Editing a minibinder against a Sphingobacterium DUF4468 protein

The starting design was a 63-residue minibinder that laid its second and third helices against strands and nearby loops of the target, a DUF4468 domain-containing protein from Sphingobacterium. All structures and outcomes here are model predictions, untested by experiment.

Target: MKNFLLICFLFFGAHSGLEAQNTTLNKQQTIAYINKLYKIAYRYKETKIDTVTVDGKVLTVFLSTGQHYRSDLSKSEPLAVARVKSGYQIRYKSAASTEEILWAIQTEDDAKRLQKALQHLIGILKTEKKTDPFES

Starting binder: DPLKNLKGLSKKEILRRVAIAQREFLKEGISPKEASRRISDAVVDLPNVSGYRVMLVILDVLN

Computed backbone of the complex, before any changes:
Amino acid sequence: MKNFLLICFLFFGAHSGLEAQNTTLNKQQTIAYINKLYKIAYRYKETKIDTVTVDGKVLTVFLSTGQHYRSDLSKSEPLAVARVKSGYQIRYKSAASTEEILWAIQTEDDAKRLQKALQHLIGILKTEKKTDPFES
Amino acid sequence: DPLKNLKGLSKKEILRRVAIAQREFLKEGISPKEASRRISDAVVDLPNVSGYRVMLVILDVLN
Repeated sequence: MKNFLLICFLFFGAHSGLEAQNTTLNKQQTIAYINKLYKIAYRYKETKIDTVTVDGKVLTVFLSTGQHYRSDLSKSEPLAVARVKSGYQIRYKSAASTEEILWAIQTEDDAKRLQKALQHLIGILKTEKKTDPFES
Repeated sequence: DPLKNLKGLSKKEILRRVAIAQREFLKEGISPKEASRRISDAVVDLPNVSGYRVMLVILDVLN
């Protein structure tokens, strides 16, 4: 018995148009965009991005090796794109410390798109209300 | 414990401690996910080292 499954790449083809025209994405849509683009844009040795998650104000990048790292998104510093030998990075702009959030991005265009998406996500996270605003 | 008392140490010393910890976790048979969690918890709020740099050290140990 032969089974032909649906070709789902049509559902993904519209994301580039959406990203180019609209910056009002909600939290989950923004995380999904970052996840999709970073998986494609990332290149470092034989490693691949498994997934990117956000819990509270902490972004976690999971690697195909089973390793992960975390980045704190609660800082008020603006993000910047930086070029290094291994490609492009997105990091906090402040000189107080270096904190690379995403790295090994192959092109400047993808890095700028990821930087804007991350900045949008940080803006969303800053405006999220606490469960109890009177908690000390 | 190589991940204890990391605040105030230089970036070089923190990364050296991370390499030691990762090698110990391999010897003990700690899973990659659990090893990453322990190292990440120890370093995530340190001002002079990023998760990216820590992860590069971990990948070097694994290779």

Binder helix 2 ran along target G66, Q67, H68 and R70. Helix 3 met target Y44, L63, T65, Y69, E100 and W103, and the connecting loop reached E99 and E100. Each variant was made from the best design so far, the parent. Edited positions are always the binder's.

1. Summary for S to I at position 40 with R to K at position 53: a predicted setback. S40 had packed against target R70, and R53 had formed a salt bridge with target E100. The variant could not be placed reliably, and this result alone could not separate the edits.

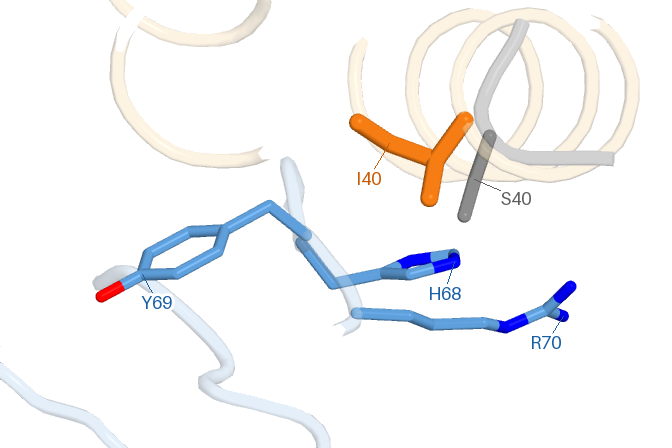
S to I at position 40, overlaid on the parent's pose near target H68, Y69 and R70, with the old side chain gray, the new one orange and target residues blue. Throughout, dashed lines are the polar contacts of just the one model drawn; the text follows the consensus of the predictions, so the two can differ.

2. S to G at position 50, compared with the parent, was predicted to reduce affinity. This loop serine had touched target E99 and hydrogen-bonded to E100. Glycine has no hydroxyl and makes loops more flexible, either of which might explain the uncertain pose.

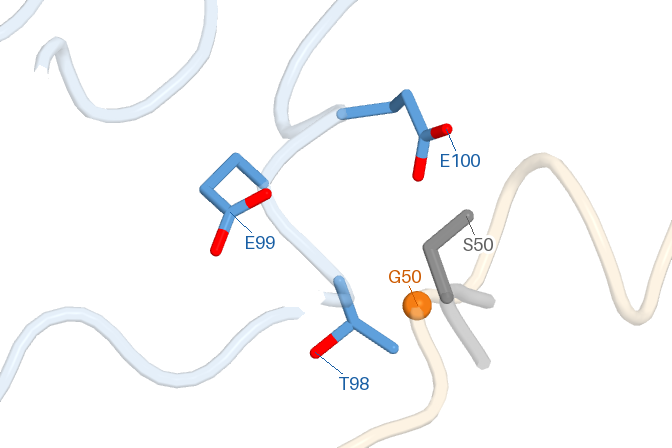
S to G at position 50, beside target T98, E99 and E100.

3. The R to K edit at position 53, alone, enhanced predicted affinity and was carried forward. The salt bridge to target E100 went, and lysine found no steady partner, so its own contacts did not explain the gain. Elsewhere, binder S40 replaced S36 in packing against target Q67, and binder V44 gained target H68 and Y69. This pointed to isoleucine at position 40 as the liability in variant 1.

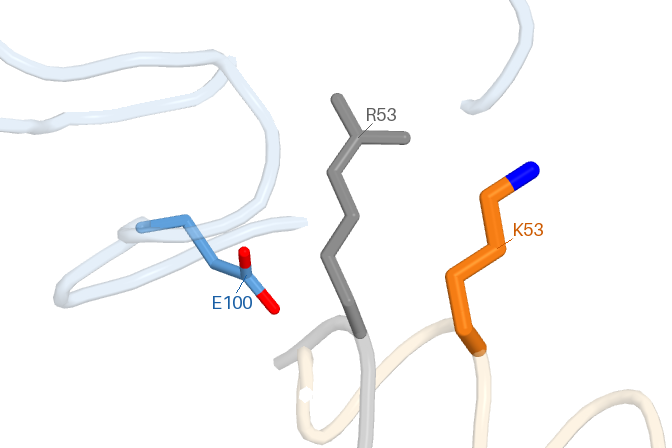
R to K at position 53, beside target E100.

4. Summary for D to N at position 41: a computed setback. In this parent, D41 hydrogen-bonded to target H68. Asparagine is similar in size but neutral, and it left the binding mode unresolved, suggesting that the carboxylate mattered.

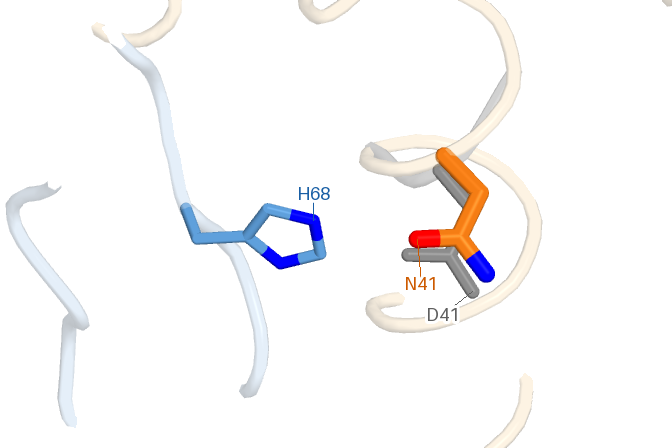
D to N at position 41, overlaid on the parent's pose near target H68.

5. D to W at position 41 was predicted to reduce affinity sharply against the parent, and no dependable pose emerged. Tryptophan also removed the carboxylate that had bonded to target H68, and its bulk may have added crowding.

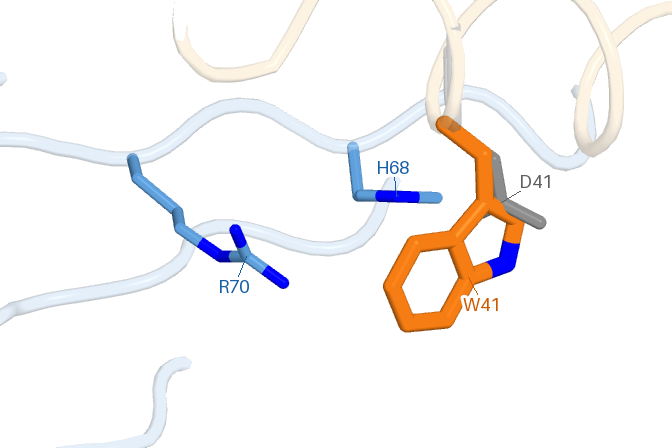
D to W at position 41, overlaid on the parent's pose near target H68 and R70.

6. The R to V edit at position 37 greatly reduced modelled affinity. R37 had only grazed target G66 and H68, so lost contacts hardly explained the failure to settle on a pose. Short, beta-branched valine may have lacked reach or suited the helix poorly.

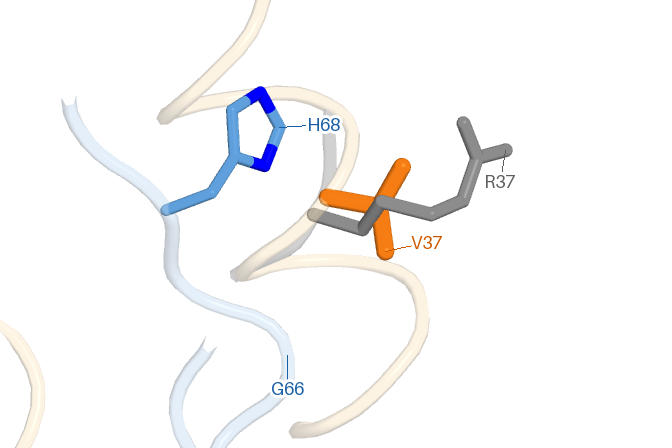
R to V at position 37, overlaid on the parent's pose near target G66 and H68.

7. Summary for I to T at position 58: a large predicted improvement, which became the parent. Isoleucine had made no lasting target contact, whereas threonine, similarly branched but carrying a hydroxyl, hydrogen-bonded to target Q67. The pose shifted too. Binder S36 regained Q67 and bonded to both the backbone and side chain of target H68. Binder S40 lost Q67 and the H68 backbone, and binder K33 left target T65. The gain probably reflected both the new polar partner and this reseating.

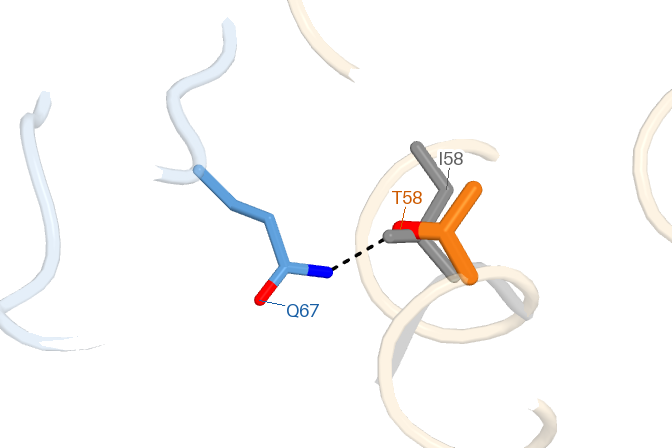
I to T at position 58, with the old binder overlaid on the new pose near target Q67.

8. K to E at position 53 with L to A at position 59 was predicted to bind far more weakly than the parent. K53 had by now formed a salt bridge with target E100, and L59 packed against target T65, Q67 and W103. Glutamate would bring like charges together and alanine would remove packing surface. Either could have caused the loss of a clear pose.

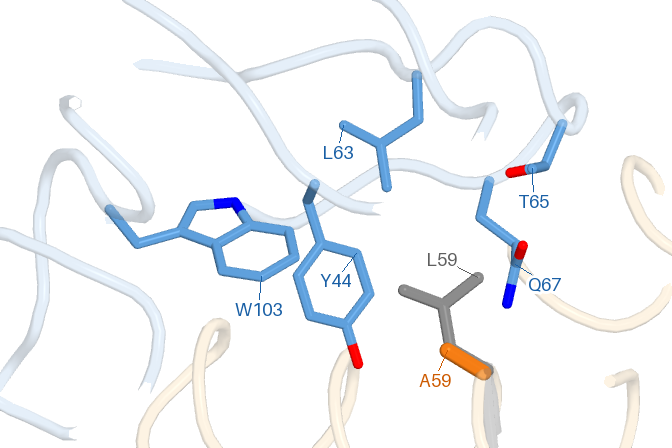
L to A at position 59, overlaid on the parent's pose near target Y44, L63, T65, Q67 and W103.

9. The S to D edit at position 36 cut predicted affinity steeply and left the placement uncertain. Serine had fitted against target Q67 while bonding to H68's backbone and side chain. Aspartate is larger, charged and unable to donate a hydrogen bond, so it probably could not reproduce that arrangement.

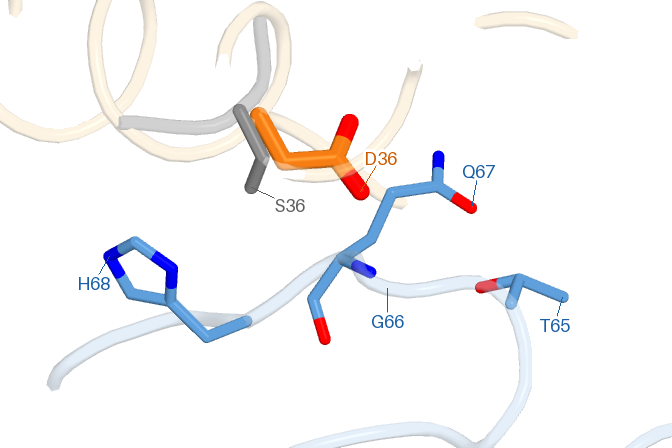
S to D at position 36, overlaid on the parent's pose near target T65, G66, Q67 and H68.

10. Summary for M to S at position 55: a major predicted setback, without a convincing pose. Methionine had nestled against target L63, Y69 and W103. A short, polar serine would likely leave this hydrophobic patch unfilled.

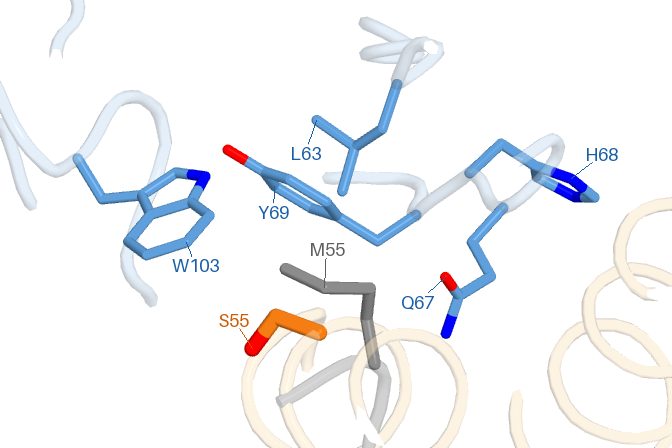
M to S at position 55, overlaid on the parent's pose near target L63, Y69 and W103.

11. K to E at position 33 with S to D at position 40 was predicted to fall far below the parent in affinity. K33 had rested on target G66, and S40 had hydrogen-bonded to target H68 and R70. The pair added negative charge and enlarged a closely fitted serine, but the unresolved complex could not be pinned on either edit.

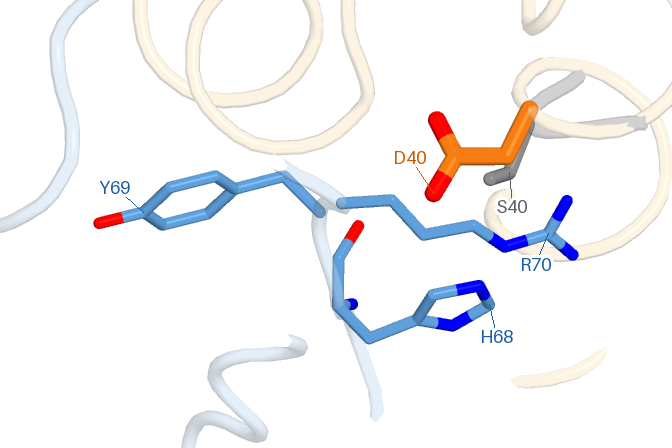
S to D at position 40, overlaid on the parent's pose near target H68, Y69 and R70.

12. The D to N edit at position 41, repeated on the newer parent, greatly reduced computed affinity and again gave no reliable placement. D41 now formed a salt bridge with target R70, which a neutral amide cannot make. That strengthened the case for a negative charge here.

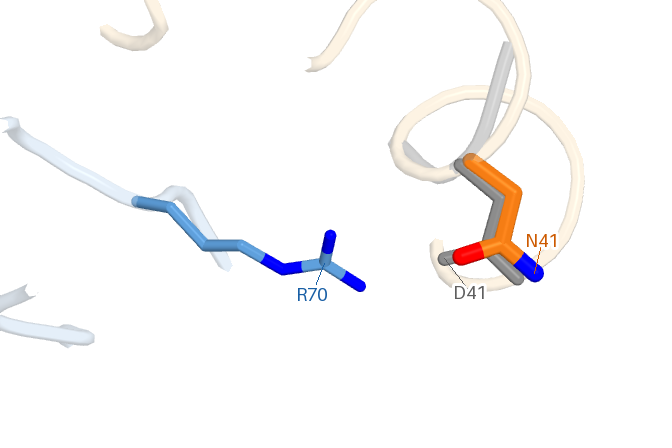
D to N at position 41, overlaid on the parent's pose near target R70.

13. Summary for L to V at position 59: a large modelled setback, with the pose left in doubt. Valine is still hydrophobic but one carbon shorter, and probably could not span target T65, Q67 and W103 as leucine had. The alanine in variant 8 may have shared that problem.

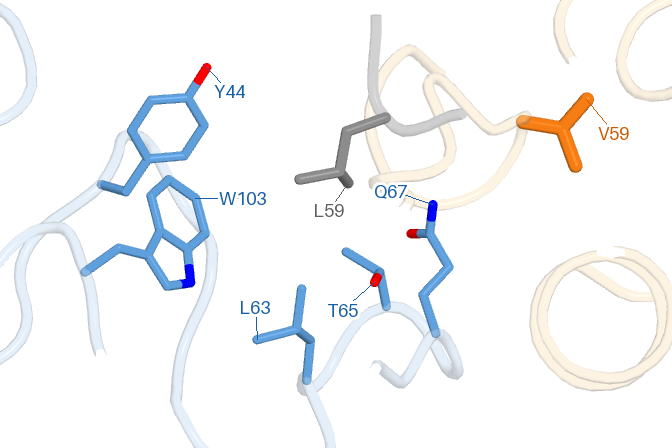
L to V at position 59, overlaid on the parent's pose near target Y44, L63, T65, Q67 and W103.

14. R to W at position 37 with Y to F at position 52 was predicted to enhance affinity over the parent, and both were kept. Where arginine had brushed target H68, tryptophan packed against both F62 and H68. F52 retained tyrosine's contacts with target Y69, E100 and W103, so the hydroxyl looked dispensable. Binder M55 gained target H68, binder L59 traded target W103 for Y44, and binder S50 lost target E99. The new aromatic packing was a plausible contributor, but neither edit was tested alone.

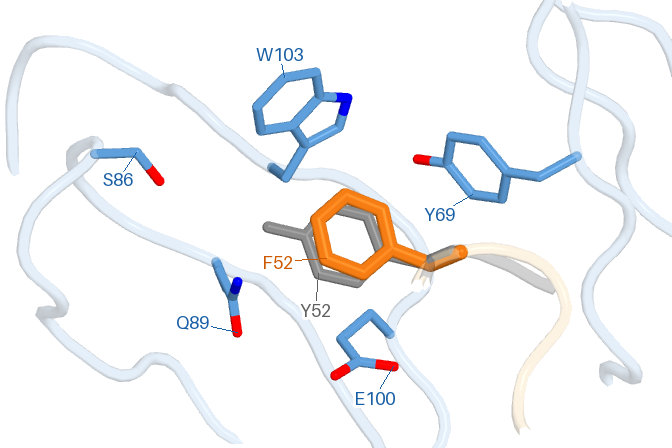
Y to F at position 52, beside target Y69, Q89, E100 and W103.

15. The F to H edit at position 52 strongly reduced predicted affinity, and no clear binding mode remained. Histidine's smaller, more polar ring presumably packed less well against target Y69, E100 and W103 than the six-membered ring of phenylalanine or tyrosine.

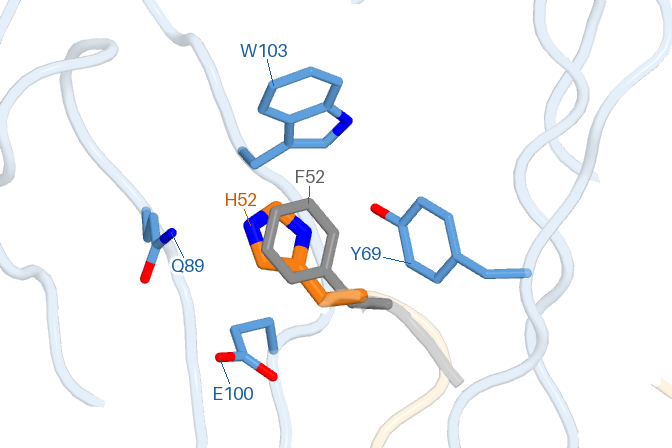
F to H at position 52, overlaid on the parent's pose near target Y69, Q89, E100 and W103.

16. Summary for L to V at position 59, on this parent: again a large predicted setback. Leucine now lay against target Y44, T65 and Q67, and valine once more could not be docked with confidence. Reach seemed to matter even with a different set of neighbors.

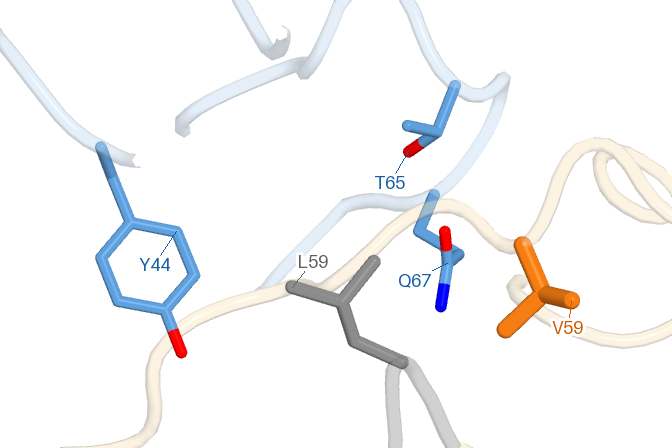
L to V at position 59, overlaid on the parent's pose near target Y44, T65 and Q67.

The best design was variant 14, carrying R to W at position 37, Y to F at position 52, R to K at position 53 and I to T at position 58. It was predicted to bind far better than the start, with a confidently modelled interface.

Final binder: DPLKNLKGLSKKEILRRVAIAQREFLKEGISPKEASWRISDAVVDLPNVSGFKVMLVTLDVLN

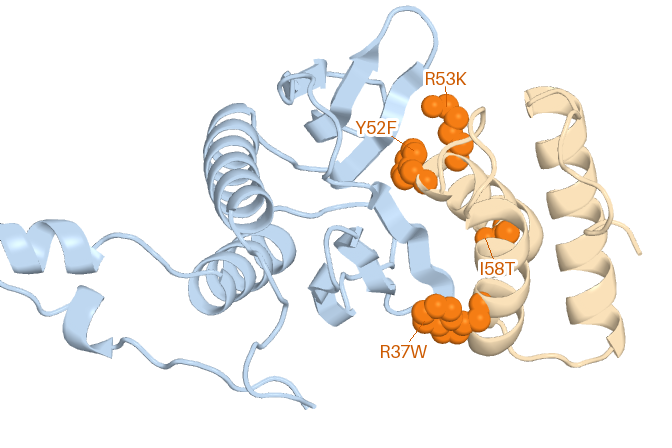
The final complex, with the target pale blue, the binder pale orange and the changed side chains as orange spheres.

On binder helix 2, the predictions favored small hydroxyl side chains at positions 36 and 40, bonding to target H68 and, from 40, to R70. They also favored an acid at 41 opposite R70. Tryptophan at 37 covered target F62 and H68, though its benefit was seen only in a pair. In the loop, serine at 50 supplied a hydrogen bond to target E100.

On helix 3, they favored a six-membered aromatic ring at 52 and a long hydrophobic side chain at 55, both against target Y69 and W103. Lysine at 53 paired with target E100, threonine at 58 bonded to Q67, and leucine at 59 reached Y44, T65 and Q67.

The predictions argued against shrinking positions 52, 55 or 59, removing the charge at 41, and placing aspartate at 36, valine at 37, isoleucine at 40 or glycine at 50. Acids at 33, 40 and 53 were also suspect, but were tried only alongside other edits.